# Side-chain changes in a nanobody against a Bacillus DUF2533 protein

The target, a DUF2533 domain-containing protein from Bacillus sp. V5-8f: MSVHKDLIKHANKQHRTYKQFEALDEQRERYIDEAVSLCQQDKPFTTDKINEVTDKINLLATLRVVPSRKHVTPEMIKEYVNKFSSK

The starting nanobody: QVQLVESGGGLVQPGGSLRLSCAASGFISRYAIMYWVRQAPGKGPEWLSHMVLINGVTKYTDSVKGRFTISRDNAKNTLYLQMNSLKPDDTAVYYCVADLTFQTDFYYWGQGTQVTVSS

Structure prediction before any mutation:
Amino acid sequence: MSVHKDLIKHANKQHRTYKQFEALDEQRERYIDEAVSLCQQDKPFTTDKINEVTDKINLLATLRVVPSRKHVTPEMIKEYVNKFSSK
Amino acid sequence: QVQLVESGGGLVQPGGSLRLSCAASGFISRYAIMYWVRQAPGKGPEWLSHMVLINGVTKYTDSVKGRFTISRDNAKNTLYLQMNSLKPDDTAVYYCVADLTFQTDFYYWGQGTQVTVSS
């Protein structure tokens, strides 16, 4: 009776948490796409939007159900773009 | 979490061919860089080849260039290493390795698959 309902509530909460993380992580990836694209075009860019989402993900990660993400600097974007060429 | 499982190793004669597979599970960033690394007995790791996942750019070390080909099946989330013209010096444990770049500071390693090239 009540134990069964409590288990369902916990499973539903974990599912909602995974869905929140997935949405935030995809949004973070789209902001990374934007920064990479601007960097490739030699245009000004920031990583502020990436890191705003990263902070939201990391707050969610304190529930220990989803992974954390590292902060991204403009230097990390530049270094990655430099790796696009074959060596 | 990301898990990598290599397969396709075995015993082969010199001049033979093998294709290694690396099945990846869990979330892999499109900005990831995937590597093949080998370690021969008594030697340090040798980083053979990589693929930048977002654009497919590949690179090879000189010792395998022209003989080994890295490729990927996006639908199956699987990385391959086609190894042709195998030599006894290619005998090693072969590892698939993932660098998730903007996500984490560490590499994910598979368990490795043994390749033995012997007459």

The site comprised a helical stretch of the target from D25 to Q40, helical residues from M76 to F84, and loop residues including R69 and K70. Binder numbering runs sequentially along the chain, without an antibody scheme.

All structures and binding effects were computed rather than measured. Each candidate was built from, and compared with, the best design up to that point, called the parent.

## Y31H and I54W

In CDR1, Y31 lay against target I32, D33, V36 and Y80 and hydrogen-bonded to D33. In CDR2, I54 touched only target F84. Y31H with I54W was likely an improvement, and the candidate became the parent.

H31 kept the bond to D33 and added one to target E29, while W54 spread across V36, Y80 and F84 and also bonded to D33. The smaller histidine and broader tryptophan may have shared this surface better.

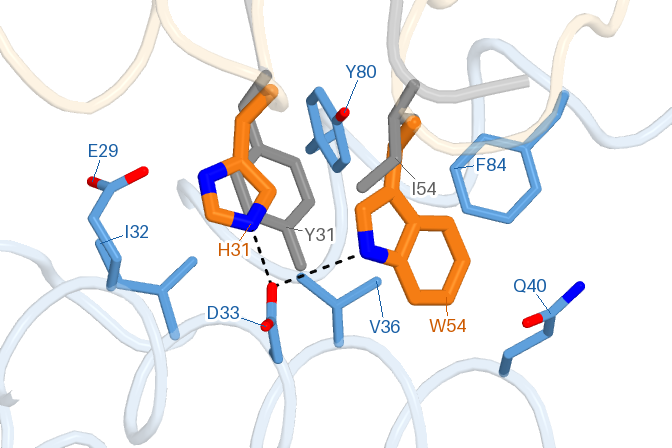
Y31H and I54W near target E29, D33, V36, Y80 and F84, with old side chains gray, new ones orange and target residues blue. Here and below, any dashes link polar atoms that lie close in one sampled model; some don't hold up in repeat predictions, and the text doesn't count them.

## V57A and T101V

V57 in CDR2 touched target F84. T101 in CDR3 rested on target Y80 and bonded through its backbone to K70. V57A with T101V was predicted to enhance affinity, and both were carried forward.

The contacts stayed the same and did not explain the gain, though valine, with a methyl replacing threonine's hydroxyl, may have suited the Y80 ring better.

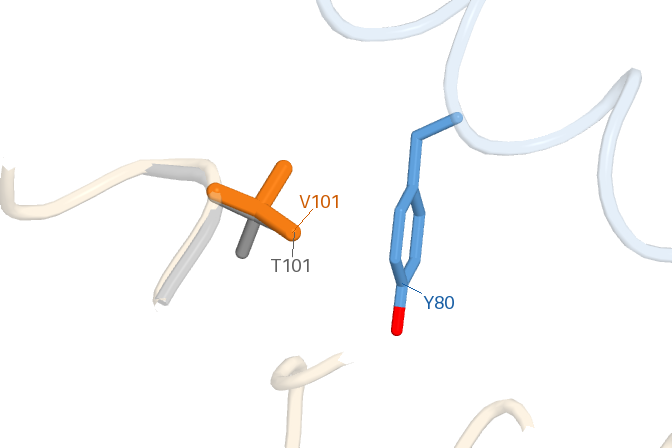
T101V beside target Y80.

## V52P and F102E

V52 in CDR2 met target Y80, K83 and F84, while F102 in CDR3 sat among target I32, V72, M76, I77 and Y80. V52P with F102E gave a large predicted affinity loss.

No reliable binding arrangement emerged. Burying a carboxylate in a hydrophobic pocket is costly, and proline may also have distorted CDR2.

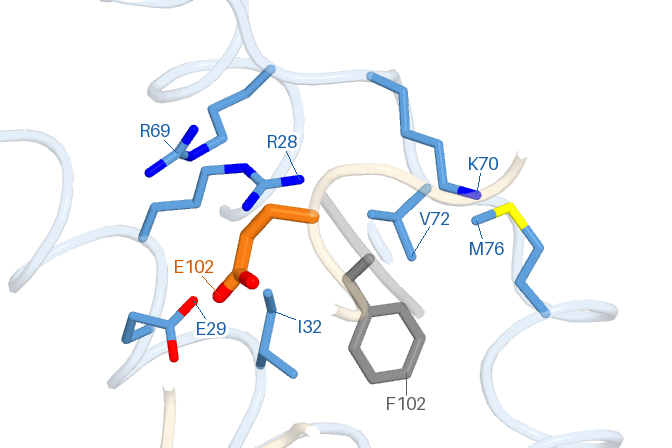
F102E, overlaid on the parent's pose, near target I32, V72 and M76.

## W54E and D105E

W54 touched target D33, V36 and F84, and D105 in CDR3 formed a salt bridge with target K70. For W54E with D105E, the computed call was neutral, and the parent stayed.

E105 preserved the bridge. E54 came close to the like-charged D33 but hydrogen-bonded to Y80, and new bonds elsewhere may have compensated. Tryptophan was apparently not indispensable.

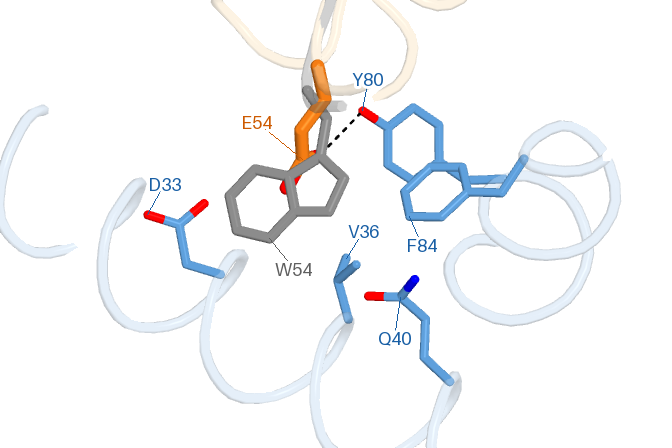
W54E near target D33, V36, Y80 and F84.

## V52F and W54I

V52 and W54 both bordered target F84, with W54 also reaching D33 and V36. The binder with V52F and W54I was a weaker predicted hit than the parent.

F52 found no new partners, I54 reached only F84, and binder I33 and H50 lost contacts with target K83. Reduced coverage at 54 or crowding at 52 could have been responsible.

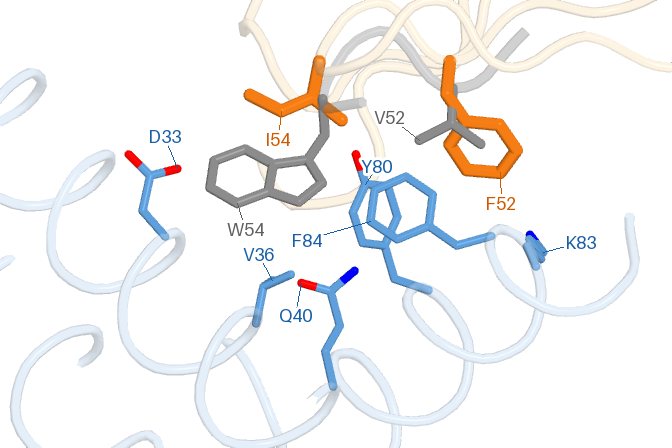
V52F and W54I near target V36, Y80, K83 and F84.

## I33Q and D105Q

Binder I33 in CDR1 leaned on target Y80 and K83, and D105 paired with target K70. I33Q with D105Q was likely a setback.

Q33 kept its neighbors and added a hydrogen bond to K83, but Q105 only grazed K70. The new bond probably could not repay the missing salt bridge.

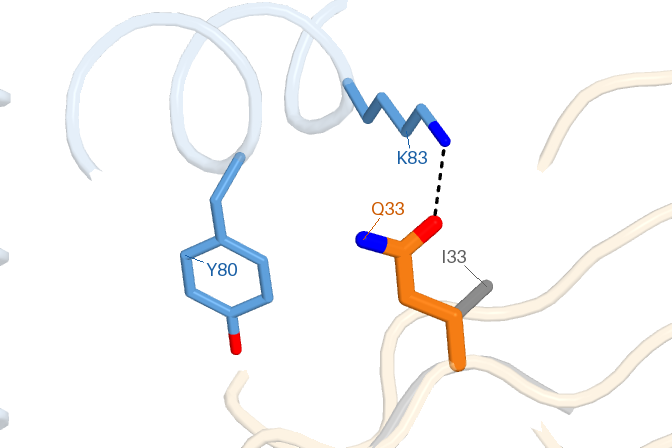
I33Q beside target Y80 and K83.

## R30F and N55D

Binder R30 in CDR1 formed salt bridges with target E26 and D33, while N55 in CDR2 touched target F84. R30F with N55D was predicted to reduce affinity.

F30 held only a backbone bond to target E29, and D55 had no lasting contact. Removing a positive charge from this acidic helix face was a plausible cause.

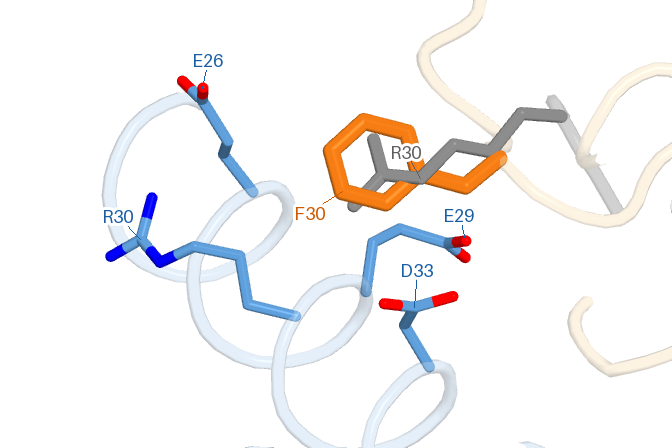
R30F near target E26, E29 and D33.

## F102P and T104R

F102 filled the hydrophobic pocket and bonded through its backbone to target R28, while the backbone of T104 bonded to target K70. F102P with T104R produced a steep predicted loss.

The candidate could not be placed confidently on the target. Proline lacks both the ring's reach and a backbone NH, and arginine may have been repelled by K70.

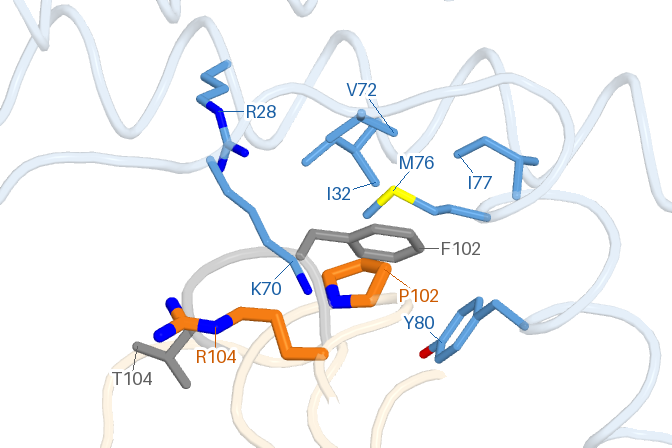
F102P and T104R, overlaid on the parent's pose, near target R28, I32, K70 and Y80.

## L53I and F106T

Neither L53 in CDR2 nor F106 in CDR3 made lasting contact with the target. For L53I with F106T, the computed call was favorable, and this candidate became the parent.

The new residues also stayed off the target, but binder H50 settled against target K83 and binder Q103 regained a backbone bond with K70. The benefit may have come indirectly, through loop shape.

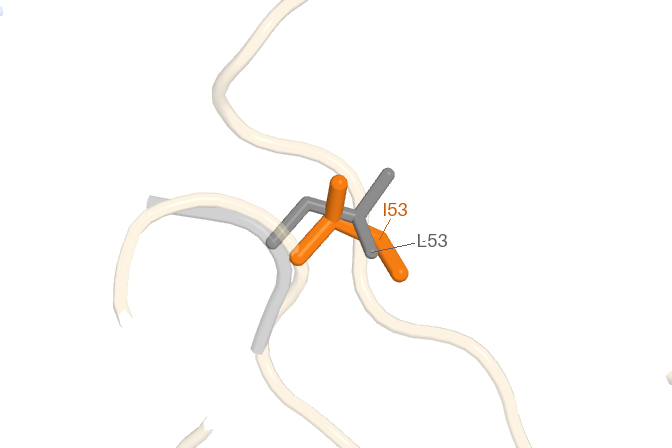
L53I, with no target residue close enough to be drawn.

## I33T and F102Q

Binder I33 touched target Y80 and K83, and F102 met Y80 from within the pocket. The binder with I33T and F102Q was a far weaker predicted hit.

Its position on the target was uncertain. Both changes put polar groups in place of hydrophobic ones, and even uncharged glutamine seemed a poor match for the pocket.

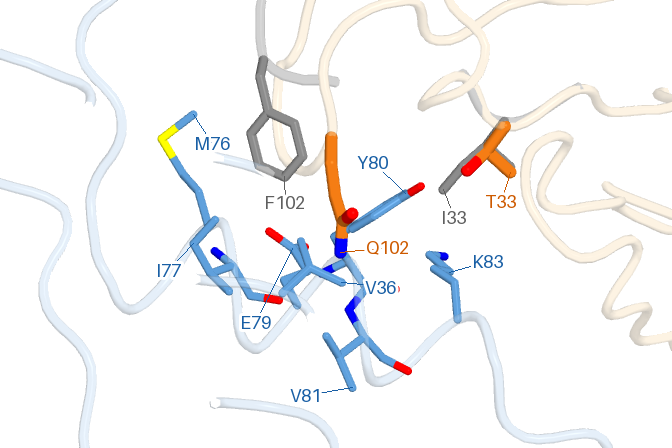
F102Q and I33T, overlaid on the parent's pose, near target M76, I77, Y80 and K83.

## Y35F and D105N

Y35 in CDR1 just brushed target K83, and D105 bridged to target K70. Y35F with D105N was likely a step backward.

F35 lost its light contact, and N105 made only a hydrogen bond to K70. Asparagine resembles aspartate in shape, which suggested that the charge mattered, although the lost Y35 hydroxyl could have contributed.

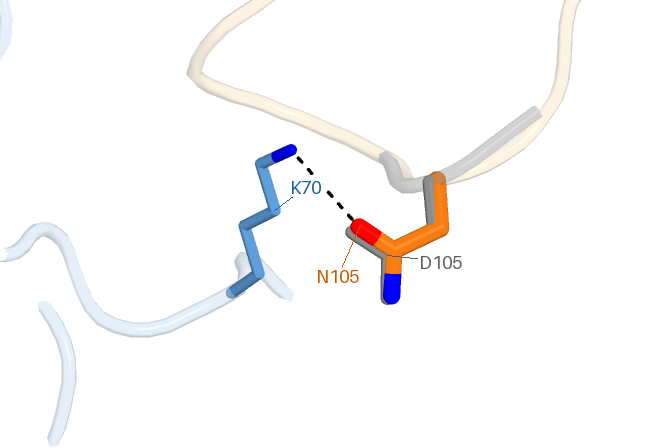
D105N beside target K70.

## N55M and V101E

N55 now skimmed target F84, and V101 rested on target Y80. N55M with V101E was predicted to reduce affinity sharply.

Yet M55 lay against F84, and E101 gained a salt bridge with target K83. Binder Q103 lost its backbone bond with K70, but the contacts hardly explained so large a drop. Stripping water from a carboxylate beside Y80 may have cost more than the bridge returned.

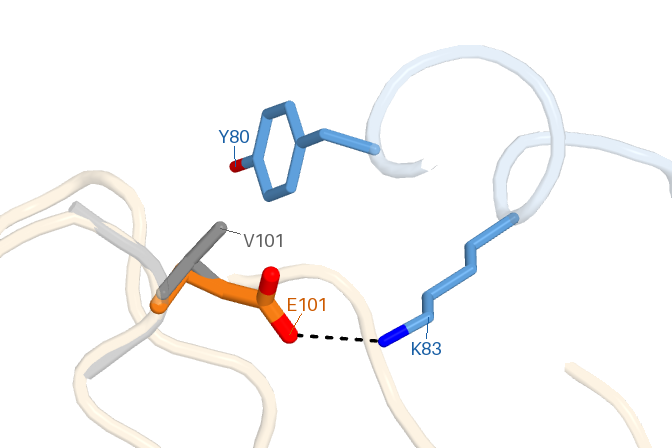
V101E near target Y80 and K83.

## I33V and F102R

Binder I33 lay against target Y80 and K83, and F102 occupied the pocket lined by I32, V72, M76 and I77. I33V with F102R led to a large predicted affinity loss.

No dependable complex emerged. Valine was a modest trim, so the likelier cause was arginine's charge among nonpolar side chains.

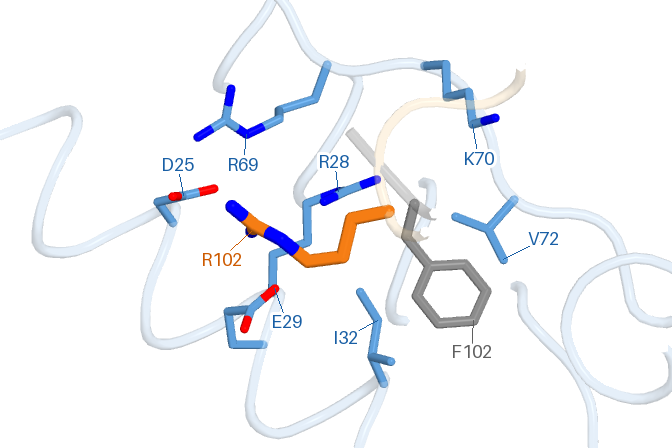
F102R, overlaid on the parent's pose, near target R28, I32 and V72.

## H31F and N55Y

H31 touched target I32 and hydrogen-bonded to D33 and Y80, while N55 sat at the edge of target F84. For H31F with N55Y, the computed call was unfavorable.

Both new rings contacted Y80, but F31 made no hydrogen bonds, and binder R30 lost its bridge to target E26. Added aromatic contact apparently did not replace these polar interactions.

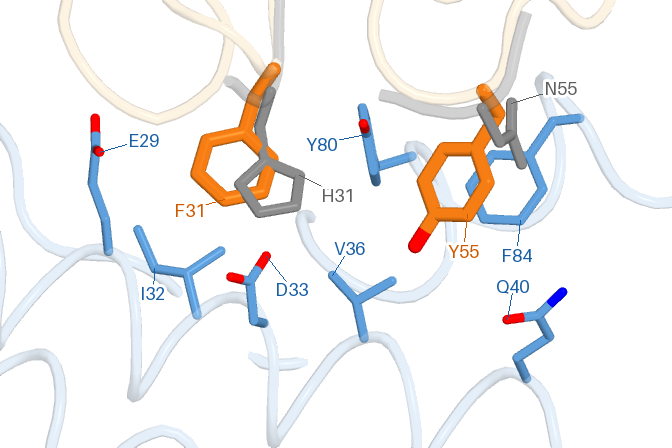
H31F and N55Y near target I32, D33, Y80 and F84.

## H31Y and W54I

H31 bonded to target D33 and Y80, and W54 covered target V36 and F84. With H31Y and W54I restoring the starting residues, the binder was a weaker predicted hit.

Y31 still bonded to D33, but I54 gave up V36 and binder R30 lost target E26. This supported the histidine and tryptophan as a pair, without separating their contributions.

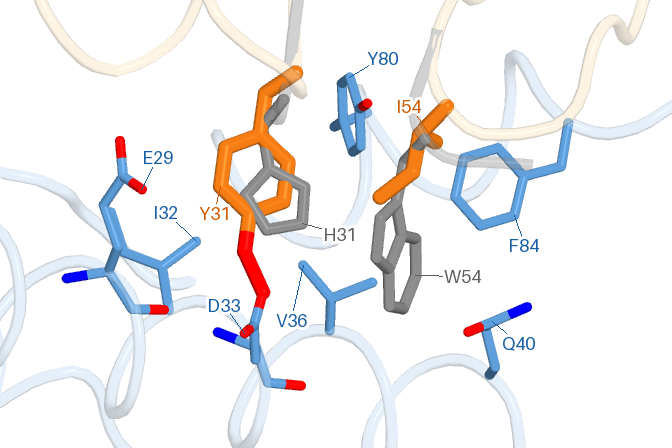
H31Y and W54I near target D33, V36, Y80 and F84.

## R30K and F102Y

Binder R30 bridged to target E26 and D33, and F102 filled the pocket. R30K with F102Y was likely a major setback.

K30 reached only D33, and binder T104 lost its backbone bond to target K70. Y102 kept the pocket contacts, but its hydroxyl may have been poorly accommodated. Either change could have driven the loss.

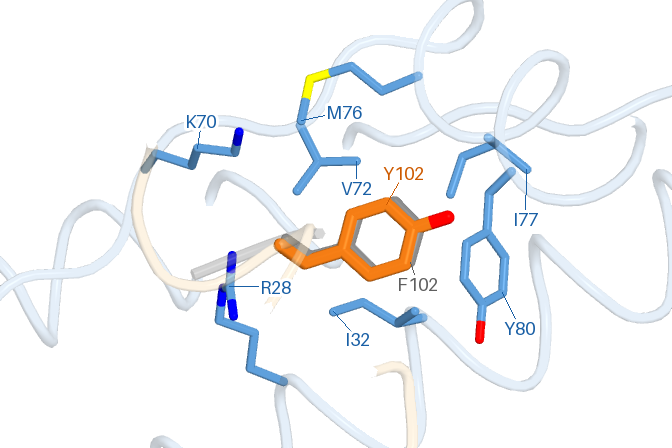
F102Y among target I32, V72, M76, I77 and Y80.

## V52G and D105S

V52 touched target Y80, K83 and F84, and D105 paired with target K70. V52G with D105S was predicted to weaken binding.

G52 kept only a faint contact with F84, and S105 scarcely reached K70. The loss of hydrophobic contact and of a salt bridge probably both counted.

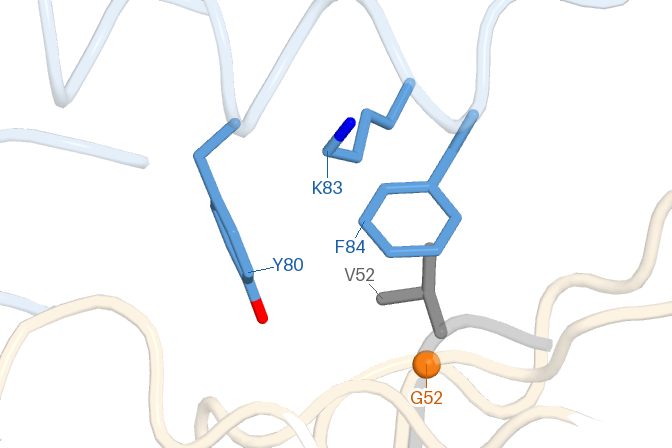
V52G near target Y80, K83 and F84.

## H31Y and A57I

H31 bonded to target D33 and Y80, and A57 touched target F84. H31Y with A57I brought a large predicted affinity loss.

Y31 kept a bond to D33 and I57 still met F84, but binder R30 lost target E26 and E29, and V52 lost Y80. The bulkier side chains may have displaced their neighbors.

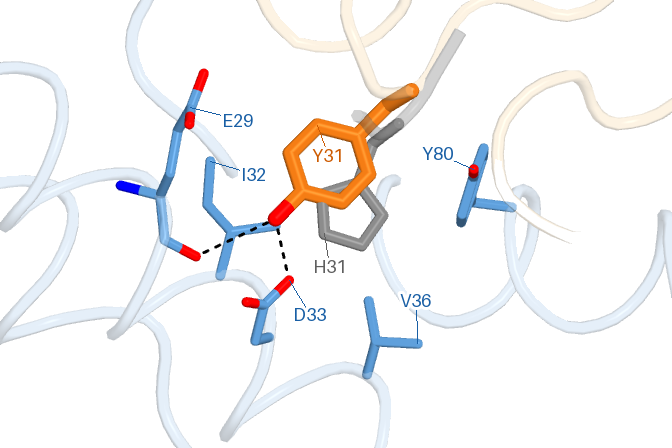
H31Y near target E29, I32, D33 and Y80.

## I28E and F102L

Binder I28 in CDR1 lightly touched target D25 and R69, while F102 sat in the pocket. For I28E with F102L, the computed call was strongly unfavorable.

L102 kept the same partners, and E28 only grazed target E29, so the contacts left the drop largely unexplained. Leucine may have filled the pocket less fully, or glutamate may have been repelled by the acidic helix.

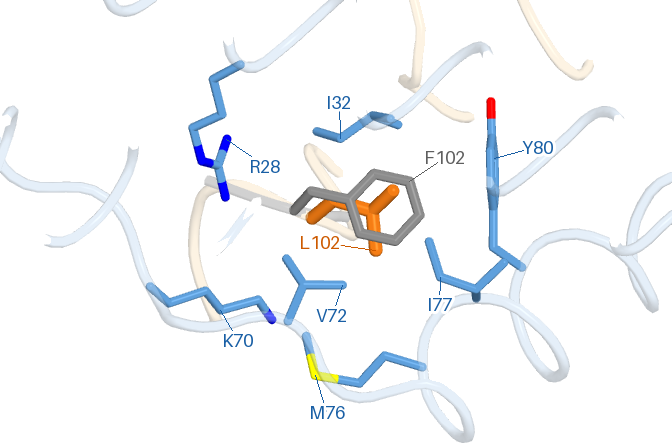
F102L among target I32, V72, M76, I77 and Y80.

## The resulting design

The best design carried Y31H, L53I, I54W, V57A, T101V and F106T. It was predicted to bind far better than the start, with a confidently modelled interface.

Its sequence: QVQLVESGGGLVQPGGSLRLSCAASGFISRHAIMYWVRQAPGKGPEWLSHMVIWNGATKYTDSVKGRFTISRDNAKNTLYLQMNSLKPDDTAVYYCVADLVFQTDTYYWGQGTQVTVSS

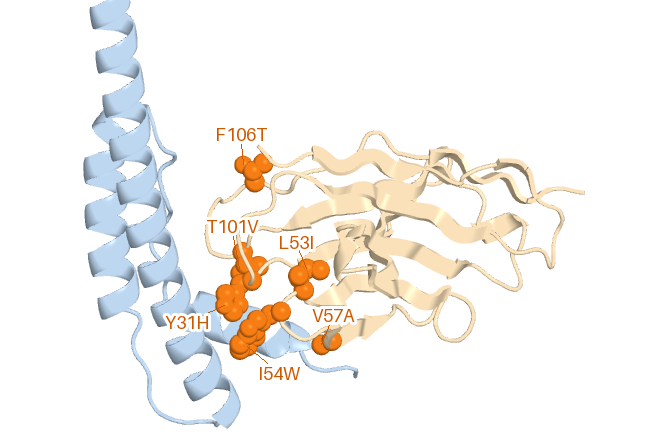
The whole final complex, with the target pale blue, the binder pale orange and side chains that differ from the start as orange spheres.

## What this target wants from a binder

Because changes came in pairs, preferences at single positions remain inferences. The predictions most clearly favored phenylalanine at binder position 102, in the pocket of target I32, V72, M76, I77 and Y80. Every candidate that replaced it fared far worse, even with tyrosine or leucine.

They also favored complementary charges on either side: arginine at binder position 30 for target E26 and D33, and an acidic residue at 105 for target K70, beside the backbone bonds from CDR3. At 31, histidine offered a compact ring that could hydrogen-bond to target D33.

Over target Y80, K83 and F84, the predictions favored hydrophobic side chains of suitable size: isoleucine at binder position 33, valine at 52 and 101, and alanine at 57. Tryptophan at 54 extended coverage to target V36, although glutamate was tolerated there alongside D105E.

They argued against polar groups in the pocket, a neutral residue at 105, glutamate at 101, and extra bulk at 52 or 57. New contacts alone did not ensure a predicted gain, and residues off the interface were still worth varying.